# Mutating a minibinder against a DUF2442 domain-containing protein

The target is a DUF2442 domain-containing protein from Xanthomonadales.

Target sequence: MKLQLHGQRLRFRIDEAELARLLDGQTLADQTRLGPVQLHERRLHLHDGTTAALDWKDGNLALTLPRTAIEDYVTGLPRRDALRFVLGEGEAALHLDFDVDVRDSMRTRRPQAALQP

Starting binder sequence: HIPPSPIELLAQREIRKTRRWMRQHGIRNRRVKRNLRRAVRAHRRFEAARQAGDRVSDRELARQRQGAMKAYVALSSYIRKNPPRILAGDND

Modelled complex:
């Protein structure tokens, strides 16, 4: 699970194995040790609600995404832009991007772009 | 020789779980049967496309993967919306 943060834009990128676990109802987790005693965790799971939610406390990040939004997104792979959510309003709104790295399809790398009509 | 996709393994697991679950709970609902048949058929087409290797284009392989994902989502979504106690009471 890869996370990128730039200003008010946060991007989550997962691979197909992680996507399969996520759709199977598992919580994805990634951990970073900061010094000898600090452990920081990033979690992602799906819920049956309609909104995205983010909790970020004490270096621990928990992202909850709507299952239906993820299901709709994945039926369009590998061709689609990132799935986007907006949390909050105005200048302080956080823009969440979610996408799937289709590395297995990209490994064959015969230009899918060249095949686009 | 395209390696198995984790998504394909997810679909296989869902098909096996659905079959076992229908047997255990006596579920014969026509809509469950239809979604299951569609998932099995789409999974088999995707599997066959992968086994064909370079005899199928990357575009055709991607189309079959997309079909398998759509069928998995339809089956999985229907079962989540209709828990076993409800489906067991609604036999066709």
């Amino acid at each position: 699970m890869k996370l990128q943060l730039h200003g008010q834009r946060l991007r989550f990128r997962i691979d197909e194995a992680e996507l399969a676990r996520l759709l199977d109802g598992q919580t994805l987790a990634d951990q970073t040790r900061l010094g000898p005693v600090q452990l920081h965790e990033r979690r992602l799971h799906l819920h049956d609600g309609t909104t995205a939610a983010l909790d970020w406390k004490d270096g621990n990040l928990a992202l909850t995404l709507p299952r239906t939004a993820i299901e709709d997104y994945v039926t369009g792979l590998p061709r689609r832009d990132a799935l986007r959510f907006v949390l909050g309003e105005g200048e302080a709104a956080l823009h969440l991007d979610f996408d799937v790295d289709v590395r297995d399809s990209m490994r064959t790398r015969r230009p899918q772009a060249a095949l686009q009509p | 020789h395209i390696p198995p996709s984790p998504i394909e393994l997810l679909a296989q697991r869902e098909i096996r779980k659905t079959r076992r679950w229908m047997r255990q709970h006596g579920i014969r609902n026509r809509r469950v049967k239809r979604n299951l048949r569609r998932a099995v058929r789409a999974h088999r087409r995707f599997e066959a496309a992968r086994q064909a290797g370079d005899r199928v284009s990357d575009r055709e392989l991607a189309r079959q993967r997309q079909g398998a994902m759509k069928a998995y989502v339809a089956l999985s979504s229907y079962i989540r919306k209709n828990p076993p106690r409800i489906l067991a009471g609604d036999n066709d």

All structures and outcomes here are model predictions, and none comes from an experiment.

## Design 1

With the starting binder as parent, the predicted outcome for lysine in place of Arg65 and alanine in place of Arg80 is a loss in binding. Both sit in helix 3. Arg65 only grazes target Glu16 and Ser105, whereas Lys65 forms a salt bridge with the former and hydrogen bonds to the latter and the target's Val102 backbone. Ala80 gives up a salt bridge with target Glu71 and packing against target Arg67. Either mutation could be responsible, and the parent stays.

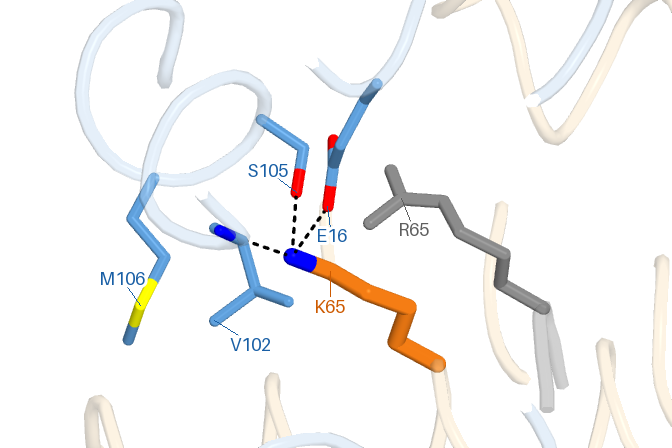
Lysine (orange) in place of Arg65 (gray), with target Glu16, Val102, Ser105 and Met106 in blue. Here and below, any dashes link polar atoms that lie close in one sampled model; the discussion ignores those that don't recur across predictions.

## Design 2

Phenylalanine in place of Leu10, with arginine in place of Lys17, is expected to improve binding. In helix 1, Phe10 keeps leucine's packing against target Ala20 and Leu23 but leaves target Asp24. Arg17 forms a salt bridge with that aspartate, which Lys17 hardly reached, while binder Arg13 loses its own. Elsewhere, binder Ser5 and Arg50 engage target Ser105, and binder Gln66 bonds to the target's Gly76 backbone. The ring plausibly suits the nonpolar patch and the arginine the neighboring acid, though their effects cannot be separated. This design becomes the parent.

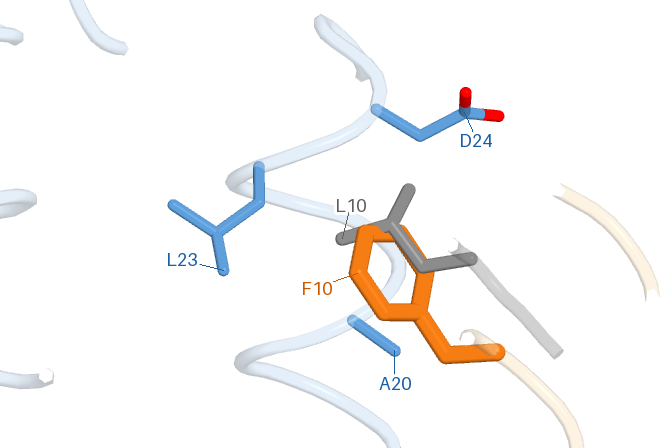
Phenylalanine in place of Leu10, with target Ala20, Leu23 and Asp24.

## Design 3

Histidine in place of Arg17 and aspartate in place of Gly53, versus the parent: weaker predicted binding. Histidine, shorter and mostly uncharged, drops the salt bridge to target Asp24. Loop residue Gly53 brushes target Thr108, while Asp53 finds no lasting partner. The binder shifts, and its Leu61 and Ala62 come off target Met106 and Pro78. The missing bridge is a plausible cause, as is reduced flexibility in the loop.

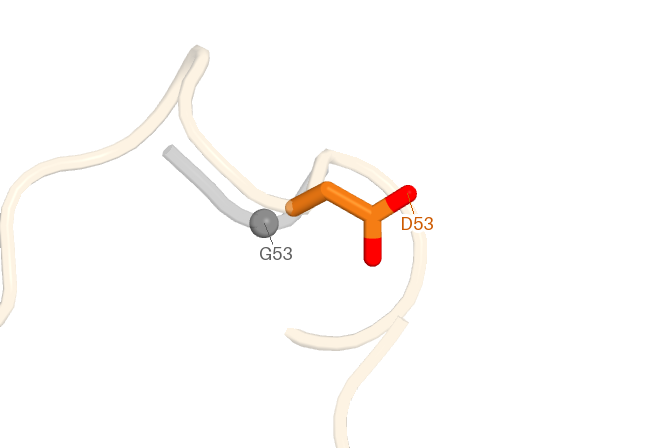
Aspartate in place of Gly53, with the old binder overlaid on the new pose and no target residue near enough to draw.

## Design 4

Here is what tryptophan in place of Phe46 and lysine in place of Arg80 do to this binder: they sharply lower its predicted affinity. Phe46, in helix 2, lightly touches target Ser105; Trp46 has no stable contact. Lys80 still lies against the positive target Arg67, but without the offsetting bridge to target Glu71. The binder moves, and its Ser5 and Arg50 lose contacts with target Ser105. The bulky indole or the uncompensated charge may be to blame.

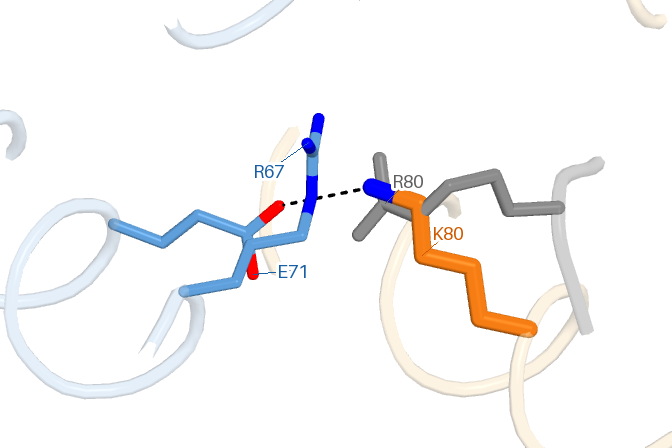
Lysine in place of Arg80, with target Arg67 and Glu71.

## Design 5

Relative to the parent, the computed outcome for serine in place of Phe10 and leucine in place of Arg50 is a large loss. Small, polar Ser10 abandons target Leu23 and scarcely reaches target Ala20. Arg50, in helix 2, donates hydrogen bonds to the target backbone at Asp104, Ser105 and Arg107. A leucine side chain cannot, and it merely skims target Arg109 as the binder shifts. Both the lost packing and the lost bonds probably matter.

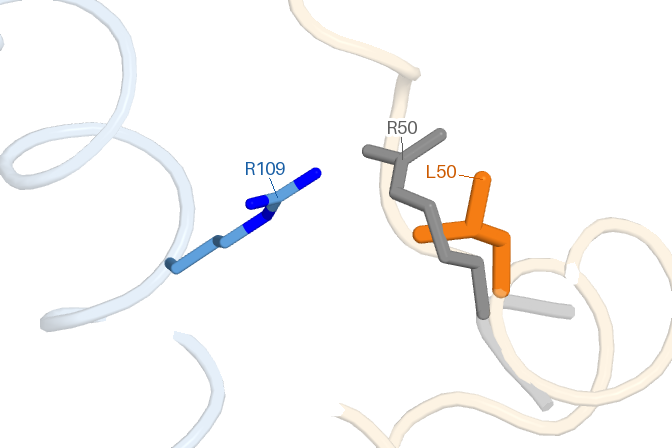
Leucine in place of Arg50 near target Arg109, with the old binder overlaid on the new pose.

## Design 6

Glutamate in place of Arg55, with lysine in place of Arg65, is expected to weaken binding greatly. Loop position 55 has no lasting target contact in either form. In the current parent, Arg65 bridges to target Glu16, bonds to target Ser105 and rests against target Val102 and Met106. Lys65 keeps the polar links and adds a backbone bond, but its packing moves to target Ser105. Losing the hydrophobic contacts may be costly, though the loop's charge reversal could also contribute.

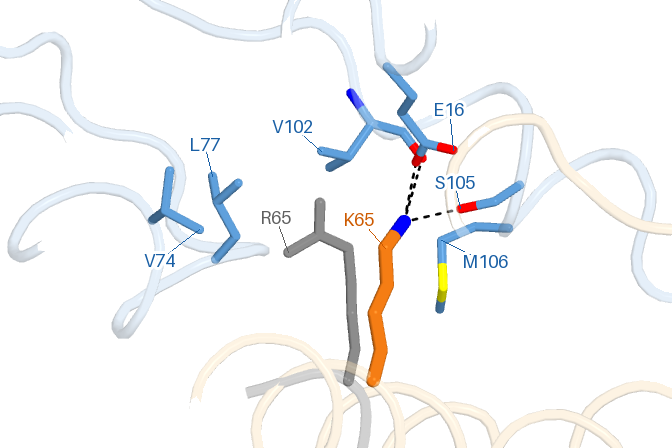
Lysine in place of Arg65, with target Glu16, Val102, Ser105 and Met106 among the residues drawn.

## Design 7

Tyrosine in place of Phe46 and isoleucine in place of Gln66, versus the parent: much weaker in the prediction. Tyr46 loses the faint touch on target Ser105. In helix 3, Ile66 still packs against target Leu77 and Pro78 but cannot make glutamine's hydrogen bonds to the target's Gly76 and Leu77 backbone. The binder repositions, and new contacts from its Arg13 and Lys70 do not rescue it. This exposed target backbone may prefer a polar partner, although position 46 could share the blame.

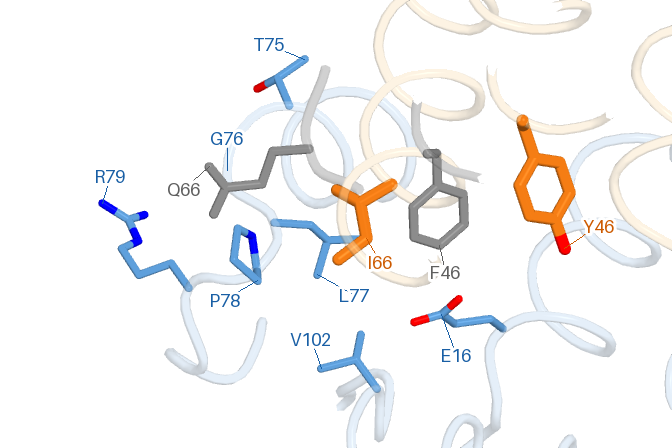
Isoleucine in place of Gln66 and tyrosine in place of Phe46, with target residues including Gly76, Leu77 and Pro78.

## Design 8

The modelled effect of phenylalanine in place of Glu14 and proline in place of Arg50 is lower affinity. Phe14 removes a negative charge from helix 1 near target Asp24, which ought to ease repulsion, but gains no contact. Pro50 forfeits arginine's bonds to the target backbone and may distort helix 2. The binder shifts, and its Leu61 and Ala62 lose their packing, as in design 5. That resemblance points toward the loss of Arg50.

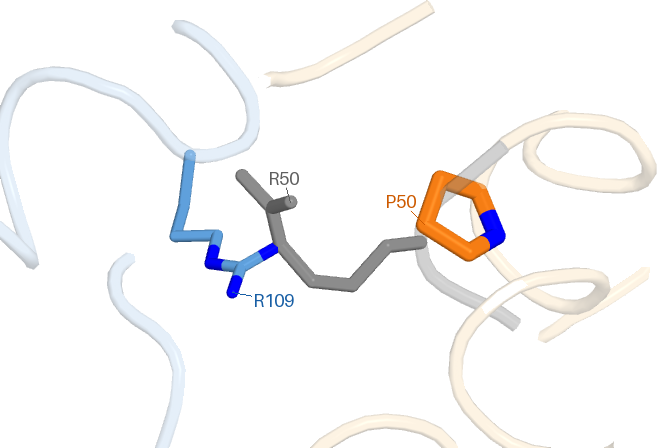
Proline in place of Arg50 near target Arg109, with the old binder overlaid on the new pose.

## Design 9

Against the parent, the predicted result for phenylalanine in place of Gln66 and glutamate in place of Arg80 is a heavy loss. The binder cannot be placed reliably on the target, so its new contacts are unknown. On chemical grounds, Phe66 cannot supply glutamine's hydrogen bonds, and Glu80 would set an acid beside target Glu71, formerly a salt-bridge partner.

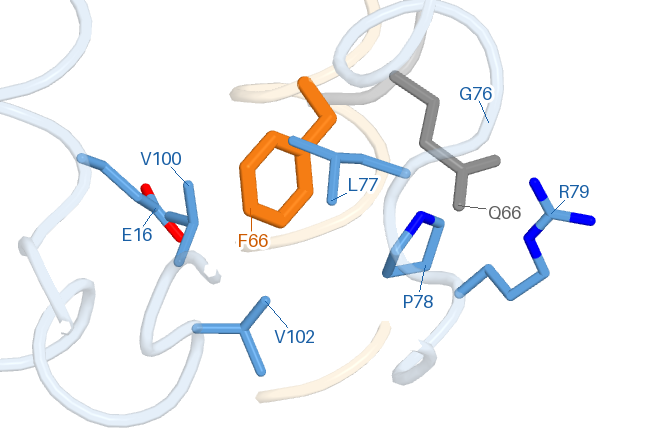
Phenylalanine in place of Gln66, with target residues including Gly76, Leu77, Pro78 and Arg79.

## Design 10

Lysine in place of Pro6, with methionine in place of Asp54, is expected to weaken binding severely. Pro6, early in helix 1, fits against target Glu16, Ala17 and Asp104; Lys6 loses the last of these and forms no salt bridge despite the nearby acids. Loop position 54 has no firm contact before or after. Binder Arg65 leaves target Met106, and binder Gln66 loses its bonds to target Gly76 and Leu77. Proline's compact, rigid ring may help seat the binder.

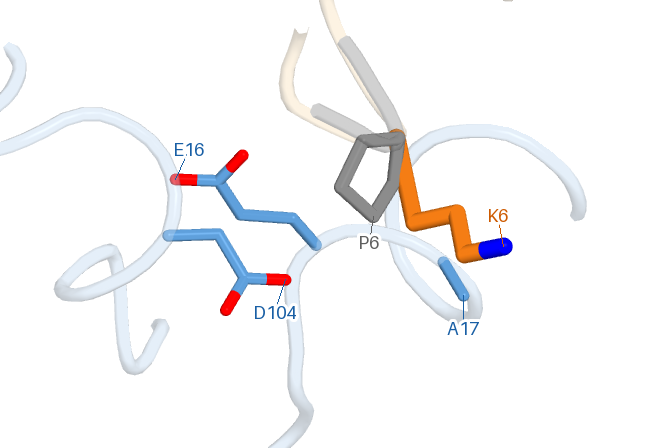
Lysine in place of Pro6, with target Glu16, Ala17 and Asp104.

## Design 11

Lysine in place of Ser5 and tyrosine in place of Phe10, versus the parent: far weaker computed binding. Locally, both add contacts. Lys5, in the loop before helix 1, keeps target Ser105 and reaches target Glu16. Tyr10 keeps the ring's packing, touches target Asp24 and bonds to the target's Leu23 backbone. However, the binder shifts, breaking its Arg17 salt bridge, an Arg50 backbone bond and its Leu61 packing. Accommodating the new groups seems to disturb the wider interface.

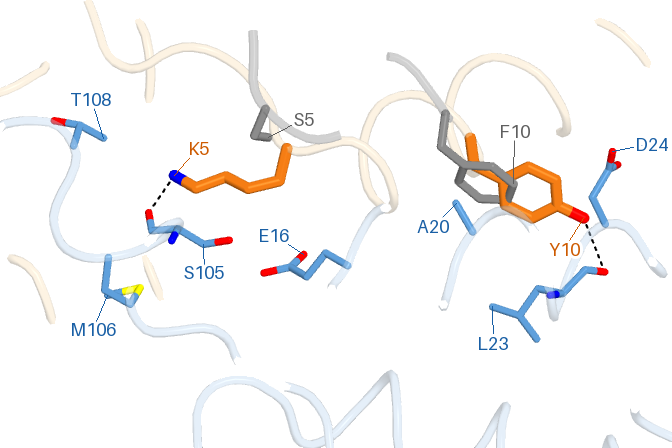
Tyrosine in place of Phe10 and lysine in place of Ser5, with target residues including Glu16, Leu23, Asp24 and Ser105.

## Design 12

Here is what lysine in place of Arg59 and valine in place of Gln66 do: they lower predicted affinity. Position 59, in helix 3, holds no persistent target contact either way. Val66 loses glutamine's backbone bonds and only skirts target Thr75, Leu77 and Pro78, while binder Ser5, Arg50 and Leu61 also lose contacts. As with isoleucine, a nonpolar, branched side chain appears poorly matched to this target loop.

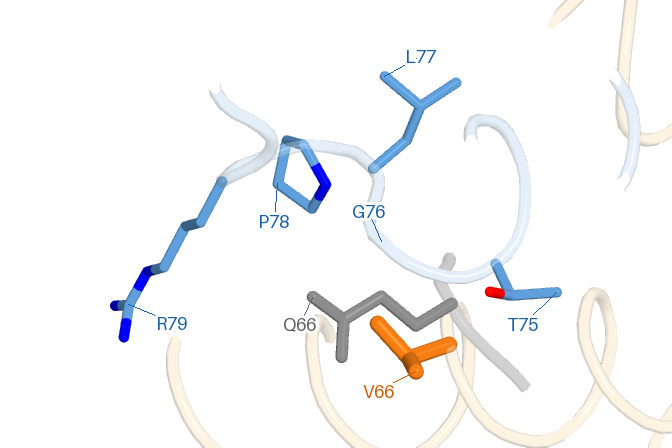
Valine in place of Gln66, with target Thr75, Gly76, Leu77, Pro78 and Arg79.

## Design 13

Compared with the parent, the predicted outcome for arginine in place of Asp54 and tyrosine in place of Arg65 is a gain. Arg54, like the aspartate, has no lasting target partner. Tyr65 trades the salt bridge with target Glu16 for a hydrogen bond and nestles among target Glu16, Leu77, Pro78, Val102, Ser105 and Met106. Binder Ser5 gains a bond to target Ser105, while binder Gln66 loses those to target Gly76 and Leu77.

The likeliest explanation is that the ring fills a largely nonpolar pocket while its hydroxyl satisfies the acid, though the loop mutation may help too. Both mutations carry forward in the new parent.

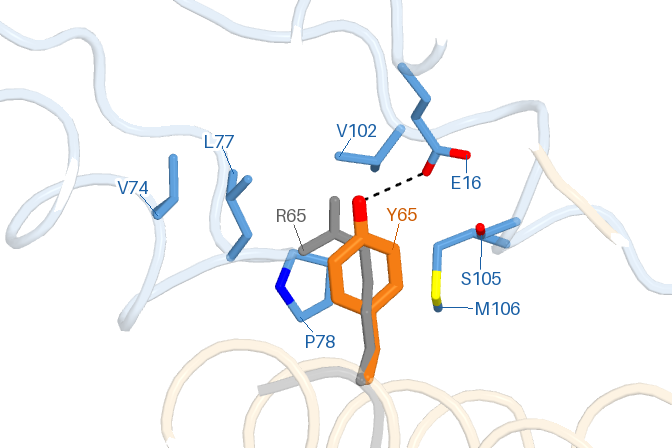
Tyrosine in place of Arg65, with target Glu16, Val74, Leu77, Pro78, Val102, Ser105 and Met106.

## Design 14

Aspartate in place of Ser5, with alanine in place of Ser76, is expected to weaken binding drastically. No dependable arrangement of the complex emerges. In the parent, Ser5 bonds to target Ser105, while Ser76 in helix 3 only grazes target Glu71. An acid at position 5 might be repelled by target Glu16 and Asp104, but that is conjecture.

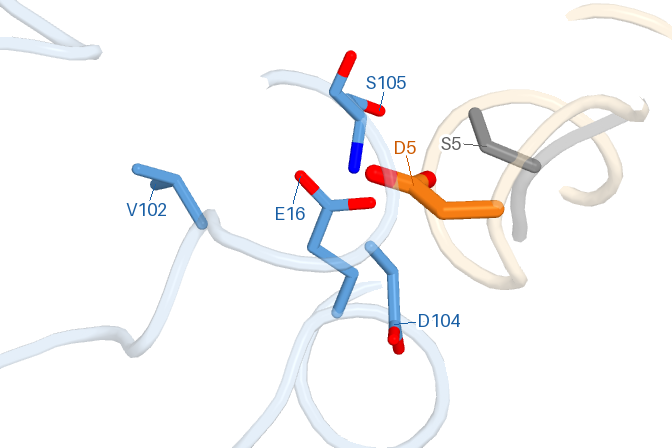
Aspartate in place of Ser5, overlaid on the parent's pose, with target Glu16, Val102, Asp104 and Ser105.

## Design 15

Asparagine in place of both Pro6 and Ser76, versus the parent: much weaker modelled binding. Asn6 loses target Asp104 and retains only a light touch on target Glu16 and Ala17. Asn76 gains a hydrogen bond to target Glu71, but the binder shifts, its Ser5 leaves target Ser105, and its Arg50 loses the bond to target Asp104. Together with design 10, this suggests that proline helps position the start of helix 1.

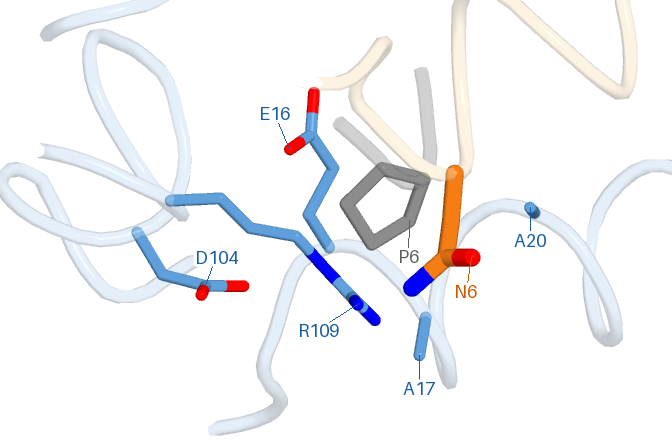
Asparagine in place of Pro6, with target Glu16, Ala17, Ala20, Asp104 and Arg109.

## Design 16

The computed effect of glutamine in place of Arg17 and threonine in place of Asp58 is a steep drop in affinity. The complex is too uncertain for contacts to be read. Neutral glutamine cannot reproduce the salt bridge to target Asp24, echoing histidine in design 3. Binder Asp58 hardly meets target Met106, but replacing it could affect helix 3 itself.

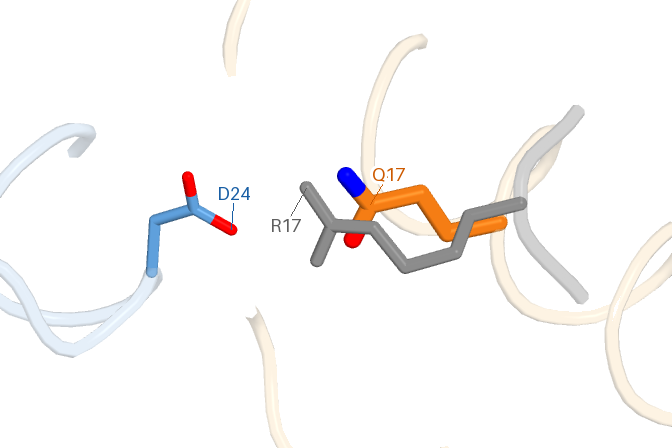
Glutamine in place of Arg17, overlaid on the parent's pose, with target Asp24.

## Design 17

With the parent as reference, the predicted outcome for lysine in place of Arg54 and glutamate in place of Arg80 is a large loss. The binder's placement is again unreliable. Lys54 preserves the charge at a loop position without firm contacts, so suspicion falls on Glu80, shared with design 9. Repulsion from target Glu71 may outweigh any attraction to target Arg67.

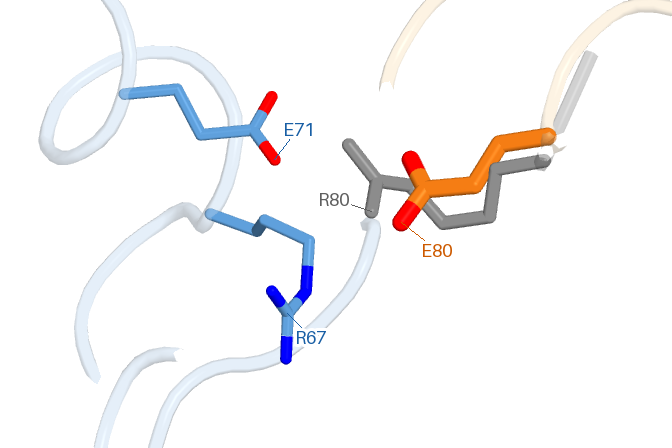
Glutamate in place of Arg80, overlaid on the parent's pose, with target Arg67 and Glu71.

## Design 18

Alanine in place of Arg54, with glutamine in place of Arg80, is expected to leave binding about as it is. Position 54 still has no stable contact. Gln80 only brushes target Arg67 and Glu71, giving up packing and the salt bridge but also relieving a like-charge pairing, and these effects may cancel. Neither binder arginine seems essential, which supports Tyr65 as the main contributor in design 13. The parent is retained.

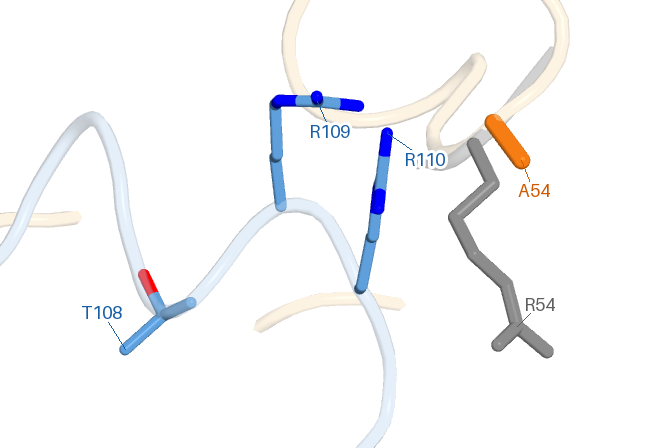
Alanine in place of Arg54, with target Thr108, Arg109 and Arg110.

## The resulting binder

The best overall is design 13, predicted to bind far better than the start, with a confidently modelled interface. It carries phenylalanine in place of Leu10, arginine in place of Lys17, arginine in place of Asp54 and tyrosine in place of Arg65.

Final binder sequence: HIPPSPIELFAQREIRRTRRWMRQHGIRNRRVKRNLRRAVRAHRRFEAARQAGRRVSDRELARQYQGAMKAYVALSSYIRKNPPRILAGDND

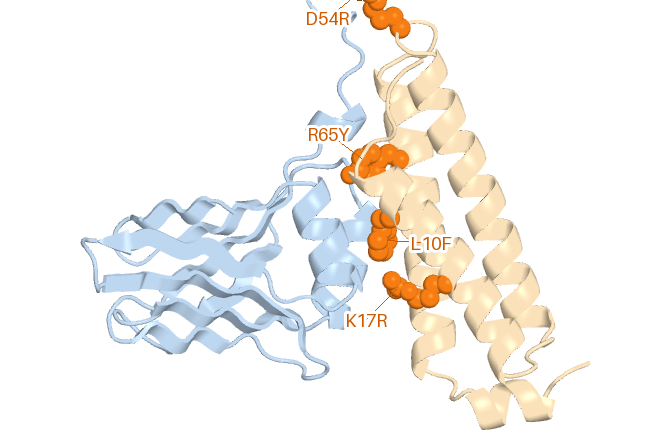
The whole final complex, with the target pale blue, the binder pale orange and side chains that differ from the start as orange spheres.

## What this target wants from a binder

Because the mutations come in pairs, preferences at single positions are inferences. Around helix 1, the predictions favor a small, neutral Ser5 bonding to target Ser105, a rigid Pro6 against target Glu16 and Ala17, a nonpolar Phe10 over target Ala20 and Leu23, and a long, positive Arg17 reaching target Asp24. In helix 2, they favor Arg50 as a donor to the target backbone at Asp104 and Ser105.

In helix 3, they favor Tyr65, with its ring among target Leu77, Pro78, Val102 and Met106 and a hydrogen bond to target Glu16. Beside it they favor a polar Gln66, which in the final complex bonds to the target's Thr75 backbone. Binder Leu61, Ala62, Met69, Lys70 and Val73 provide further packing, with alternatives untested. Position 80 appears to accept arginine or glutamine.

The predictions disfavor designs with glutamate at binder position 80, lysine at 65, nonpolar side chains at 50 or 66, charges at 5, serine or tyrosine at 10, larger rings at 46, or the tested replacements for Pro6 and Arg17. They also caution against adding a local hydrogen bond at the cost of the contacts that seat the rest of the binder.